The target is a RusA family crossover junction endodeoxyribonuclease from Eubacteriales: MYKIKKIILVIDNKTLAAYEKYYFLKHPKATKNPIKNPYHESINTWMIMKRPIMNHLKRQWKDFIVWFIENQGYTNLHIEKCDMKFITYYKTARKHDIDNSCPKFILDGLSESGLIVDDDSSHITSLTMECYVDKSNPRTEIEILASK

The starting design is a 94-residue minibinder: MTEKERQRREDLDALAHYYEVFVEGSKREIERDRRELREAERRLLEAIRSGASPEEVREAIEDVDQADADLEDEQEILESRLKFALRFYEEAMA

The predicted pose of the binder on its target:
């Protein structure tokens, strides 16, 4: 029998700063962390990119999320079923449609890290997205309610 | 033509599209943000000249601060997109 487990993950500017140190160790010639914001690119932006550009962005996010999950100690939990909530706090008060917050690249990274088995509907039974503004602390919060 | 040459051509076409849509799009957003900042500044001056309440003037100052933050954010986006474009080009030409 599987007990329900709640995991809360927070990606904020401190997370980006820590990743930057890791990234420069791996890429000594780099001058900047490829992850600019602690939240996912809008679907309206990445959907209209040509495949080579979109694939490059997807790889950047996947590598970041794999590192993040390893840094949190959640590698290879292989959660088989869960409900997820993604809460995005944007830096600016600009209008953001909630459906533009689809976290496709983050989900790919969660699967690659082994936190979850896969990101399809047989493994993620519900996905909730919320959007807010927090100028002083832009961030992504991920709530995972594991049932299996 | 080799697979590497075809891939490079595809990459360069994708980068040109990225520049035309996203880099140039950021430049247009910066111009819009500059106009919004100027308008917020105009409203603040009007409130001051008309003797608006301290609360109204404070709100107008906050609007200027917000418009300035929006402009700064878009300038950072443009910078990030230009740096990304250069790195992508360098990798495609390697």
């Amino acid at each position: 029998m599987y007990k329900i487990k709640k995991i809360i993950l927070v990606i904020d500017n401190k997370t980006l700063a820590a990743y930057e140190k890791y990234y420069f160790l791996k890429h000594p010639k780099a001058t900047k962390n490829p992850i600019k914001n602690p939240y996912h690119e809008s679907i309206n932006t990445w959907m209209i990119m040509k495949r080579p550009i979109m694939n490059h962005l997807k790889r950047q996010w996947k590598d970041f999320i794999v590192w993040f999950i390893e840094n949190q100690g959640y590698t290879n939990l292989h959660i088989e079923k869960c409900d997820m909530k993604f809460i995005t706090y944007y830096k600016t008060a600009r209008k953001h449609d909630i459906d533009n917050s689809c976290p496709k690249f983050i989900l790919d990274g969660l699967s690659e890290s082994g936190l979850i088995v896969d990101d399809d509907s047989s493994h993620i039974t519900s996905l909730t997205m919320e959007c807010y503004v927090d100028k002083s602390n832009p961030r992504t919060e991920i709530e995972i309610l594991a049932s299996k | 033509m080799t697979e590497k040459e075809r891939q490079r051509r595809e990459d360069l076409d994708a980068l040109a599209h990225y520049y035309e849509v996203f880099v140039e799009g950021s430049k247009r957003e910066i111009e819009r943000d500059r106009r919004e900042l100027r308008e917020a500044e105009r409203r603040l001056l009007e409130a001051i000249r008309s003797g608006a309440s301290p609360e109204e003037v404070r709100e107008a100052i906050e609007d200027v601060d917000q418009a300035d933050a929006d402009l700064e954010d878009e300038q950072e986006i443009l910078e990030s997109r230009l740096k990304f474009a250069l790195r992508f080009y360098e990798e495609a030409m390697a």

Two binder helices lie across the site. In the middle, binder A14, Y18, F22, F84 and F88 cover a largely nonpolar target surface that includes I48, M49, P52, I53 and H56. Around it the target presents basic side chains, among them K32, K36, K50, K91 and R94. All structures and binding effects here are inferred by computation rather than observed. Mutations always refer to the binder.

## Variant 1: S80N

S80N, in helix 2, leaves predicted affinity about the same. Asparagine rests against target K36 just as serine does. Binder R87 picks up a hydrogen bond to the backbone of target K32, to no evident benefit, and the starting design remains the running best.

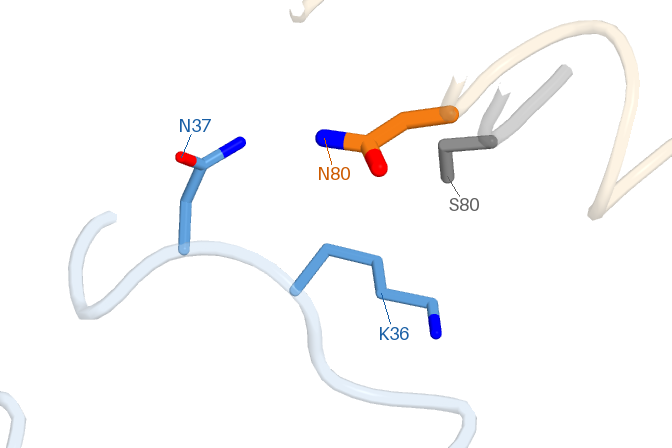
S80N beside target K36 and N37, with the old side chain gray, the new one orange and target residues blue. In every panel, a dashed line is a polar contact in that particular model; some don't hold up in repeat predictions, and the text doesn't count them.

## Variant 2: S80N and R87H

With S80N and R87H together, the design ranks better and becomes the running best. N80 still lies against target K36. Arginine at 87 only grazes target P34, whereas histidine hydrogen-bonds to target Y23, H56 and Q60. Elsewhere, binder F84 reaches target L57, binder D70 meets target R94, and binder E91 pairs with target R59. Since S80N alone is neutral, the gain probably comes from the histidine, whose compact ring can both donate and accept hydrogen bonds.

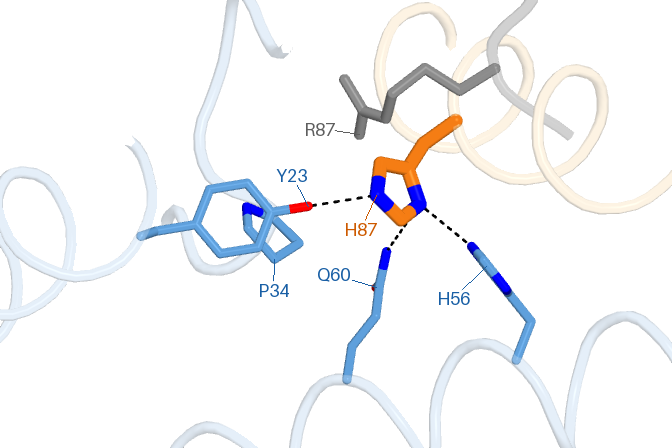
R87H with target Y23, P34, H56 and Q60.

## Variant 3: A14M and D73A

Combining A14M with D73A makes predicted affinity far lower, and neither is kept. In the running best, A14 sits against target K50 and P52, while D73 only brushes target K91 and T92. The variant cannot be placed reliably on the target. Methionine may be too large for the space alanine fills, but losing an aspartate near a lysine could also contribute.

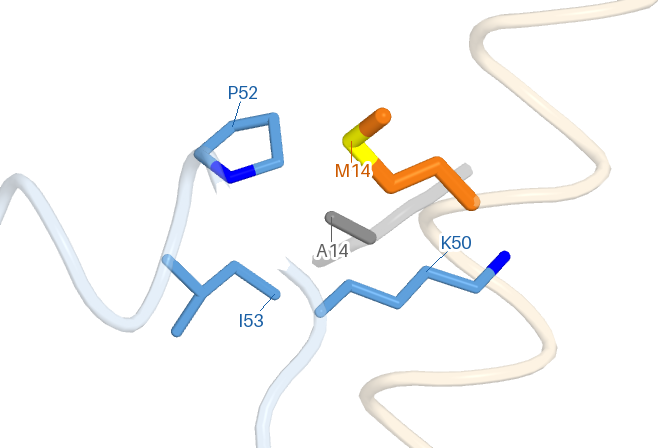
A14M with target K50, P52 and I53.

## Variant 4: K83E and F88Q

The K83E and F88Q pair ranks worse and is dropped. Glutamate at 83 turns a like-charge encounter with target K36 into a salt bridge, which looks favorable. Glutamine at 88 hydrogen-bonds to target H56 but gives up the phenyl ring's packing against target P52 and I53. The binder shifts, so that its F84 leaves target L57 and Q60 and its H87 loses the bond to target Y23. The missing ring is the likelier cause, though the mutations are not separated.

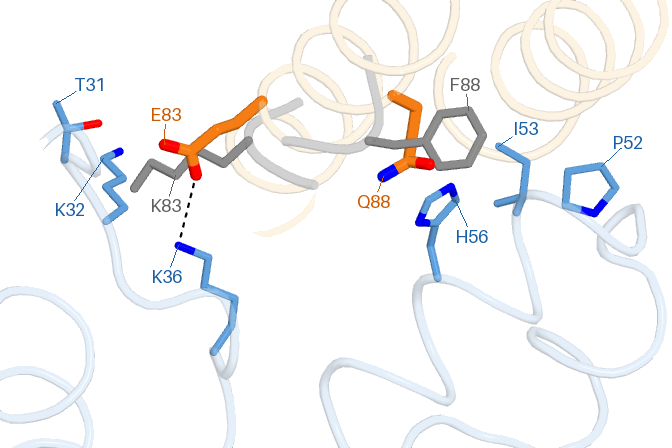
F88Q and K83E with target T31, K32, K36, P52, I53 and H56.

## Variant 5: E29K and F84Q

Predicted affinity is far lower with E29K and F84Q, so the running best stands. E29 had formed a salt bridge with target K95, and F84 had nestled among target I53, H56, L57 and Q60. No dependable complex emerges for the variant. Either change could be responsible: one brings positive charge to a basic region, and the other puts a polar amide into the central packing.

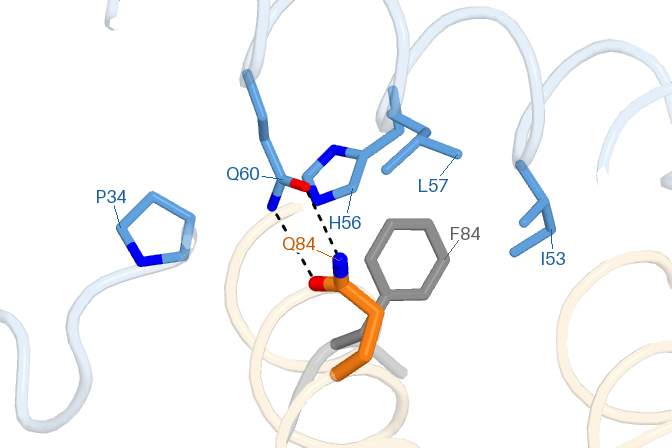
F84Q with target P34, I53, H56, L57 and Q60.

## Variant 6: H17R and H87L

H17R with H87L ranks far worse and is set aside. In the running best, H17 leans on target K50 and H87 hydrogen-bonds to target Y23, H56 and Q60. A leucine side chain cannot make those bonds, and arginine brings positive charge toward a lysine. The variant's placement is uncertain, and this pair alone cannot apportion the loss.

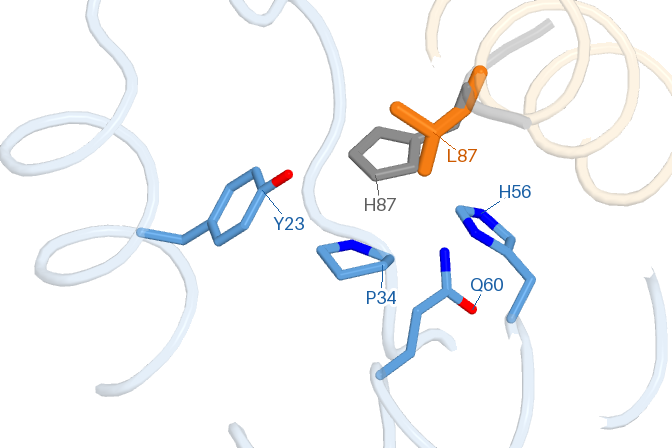
H87L, overlaid on the earlier design's pose, with target Y23, P34, H56 and Q60.

## Variant 7: A16V and D70L

A16V and D70L together make no real difference to the ranking, and neither is carried forward. Position 16 has no consistent target contact as alanine or valine. Leucine at 70 gives up the aspartate's salt bridge with target R94 but lies against both T92 and R94, so added packing may offset the lost charge pair.

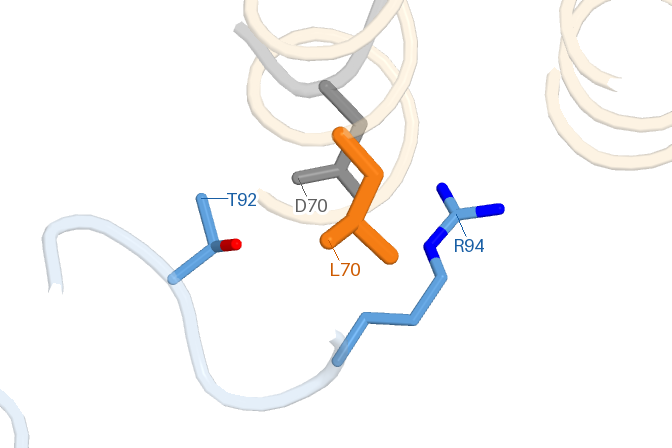
D70L with target T92 and R94.

## Variant 8: H17R

On its own, H17R gives far lower predicted affinity and is not kept. The histidine had rested against target K50, and with arginine there is no trustworthy binding geometry. A longer, positively charged side chain plausibly fits poorly near target K50 and R51. This mutation could account for variant 6 by itself, which leaves the cost of H87L unknown.

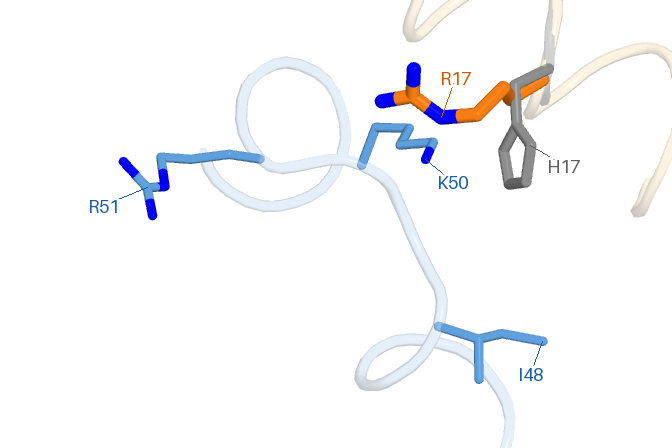
H17R, overlaid on the earlier design's pose, with target I48, K50 and R51.

## Variant 9: R81V and F88Y

The design carrying R81V and F88Y ranks far worse, leaving the running best unchanged. Beforehand, R81 only skims target T45, while F88 covers target P52, I53 and H56. The variant has no well-defined position from which to read new contacts. A hydroxyl may be unwelcome on that largely nonpolar patch, and valine, a poor helix former, may unsettle helix 2.

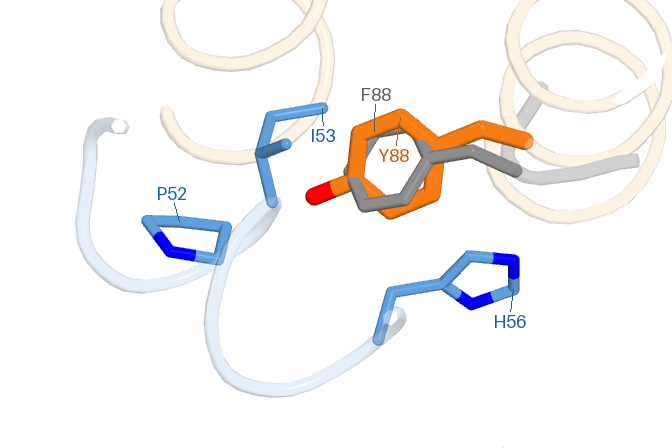
F88Y, overlaid on the earlier design's pose, with target P52, I53 and H56.

## Variant 10: E29Q

Predicted affinity is essentially unchanged by E29Q, which is not adopted. The salt bridge to target K95 gives way to a glancing contact with target R94, and binder E91 loses its pairing with target R59. Both bridges appear dispensable, suggesting that variant 5 suffers from something beyond the loss of the glutamate.

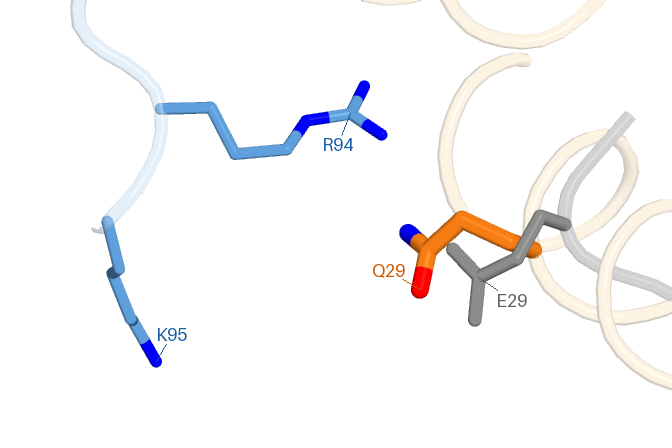
E29Q with target R94 and K95.

## Variant 11: D33V and K83M

D33V with K83M gives higher predicted affinity, and both enter the running best. Valine at 33 loses the salt bridge to target R94 and scarcely reaches it. Methionine at 83 stays against target K32 while removing the positive charge beside target K36. Binder L15 now meets target I53 and binder E79 pairs with target K32, although binder R32 comes close to the like-charged target R94 and binder H87 loses its bonds to target Y23 and Q60. Relief of repulsion at 83 is a reasonable explanation, but neither mutation is tested alone.

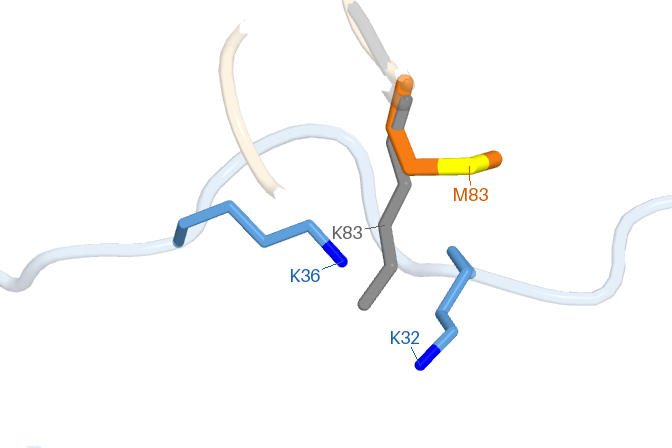
K83M with target K32 and K36.

## Variant 12: D11A and F88Y

Together, D11A and F88Y rank worse and are discarded. Alanine at 11 loses a marginal contact with target P52. Tyrosine at 88 covers target P52, I53 and H56 as phenylalanine does, while binder L15 slips off I53. These small changes do not clearly explain the result. Both variants containing F88Y fall behind, which casts suspicion on the hydroxyl without isolating it.

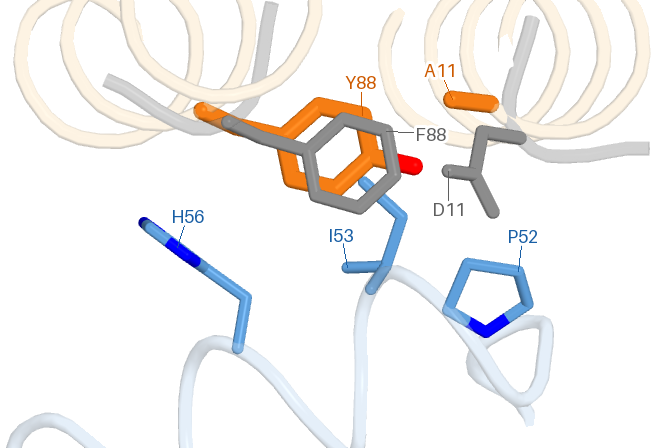
F88Y and D11A with target P52, I53 and H56.

## Variant 13: H17Y and F88S

With H17Y and F88S, predicted affinity is far lower, and neither is retained. Tyrosine at 17 preserves the contact with target K50. Serine at 88, however, loses target P52 and hardly reaches I53 and H56, and binder E10 also comes away from P52. The contacts point to the missing aromatic ring at 88, though a cost from tyrosine cannot be excluded.

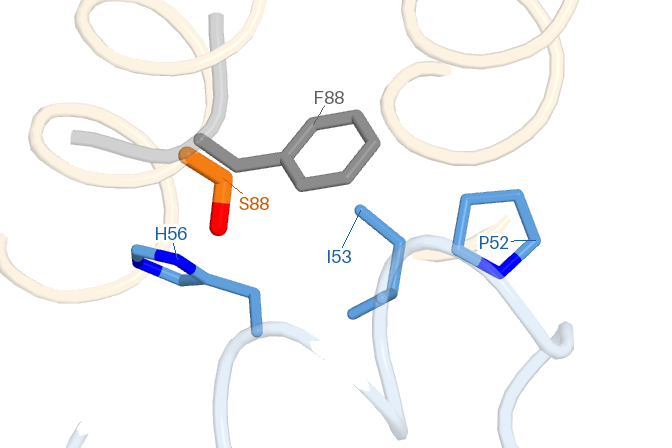
F88S with target P52, I53 and H56.

## Variant 14: N80D

N80D ranks about level with the running best, so asparagine stays. Aspartate keeps the packing against target K36 and adds salt bridges to target K32 and K36, while binder L15 loses touch with target I53. The new charge pairs bring no net gain, perhaps because they only repay the cost of displacing water.

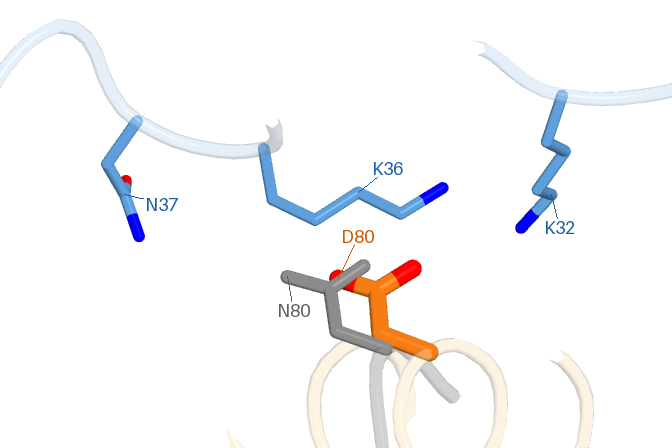
N80D with target K32, K36 and N37.

## Variant 15: M83D

M83D ranks better and joins the running best. Like methionine, aspartate lies against target K32, but it also forms salt bridges with target K32 and K36. Binder L86 now touches K32 too, and binder H87 regains its bond to target Y23 and rests against target Q60. In exchange, binder L15 leaves target I53, and binder D73 and E79 lose their bridges to target K91 and K32, respectively. Aspartate at 80 reaches the same lysines without benefit, so the placement of the charge seems to matter.

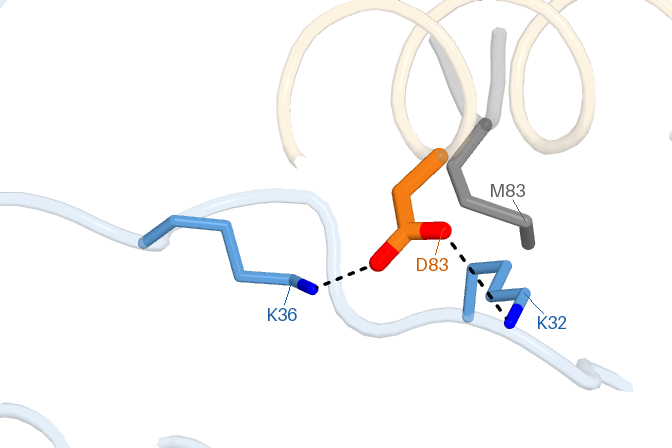
M83D with target K32 and K36.

## The final design

The best design overall is variant 15: MTEKERQRREDLDALAHYYEVFVEGSKREIERVRRELREAERRLLEAIRSGASPEEVREAIEDVDQADADLEDEQEILENRLDFALHFYEEAMA

It differs from the start by D33V, S80N, K83D and R87H. Its predicted affinity is far higher, and its interface is modelled with confidence.

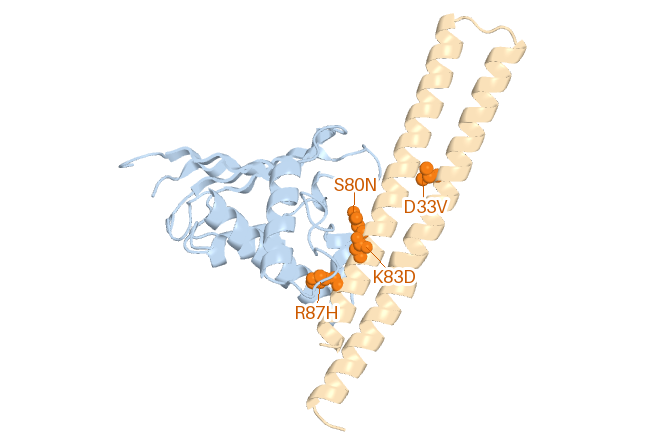
The final complex, with the target pale blue, the binder pale orange and side chains that differ from the start as orange spheres.

## What this target wants from a binder

The predictions favor a nonpolar center, with binder F84 and F88 over target P52, I53, H56 and L57, and binder A14 close against target P52. Every variant with a more polar residue at 84 or 88, or a bulkier one at 14, ranks worse, though each carries a second mutation. Binder Y18 and F22 extend this surface but are never varied.

At the edges, the predictions favor histidine at binder position 87, facing target Y23, H56 and Q60, and aspartate at 83, paired with target K32 and K36. They prefer histidine to arginine at 17, beside target K50. Positive charge next to these lysines is therefore expected to weaken binding, yet an acid is not always rewarded: salt bridges from binder positions 29, 33, 70 and 80 all appear optional. The preferred binder keeps its aromatic center intact and surrounds it with short, well-placed polar side chains.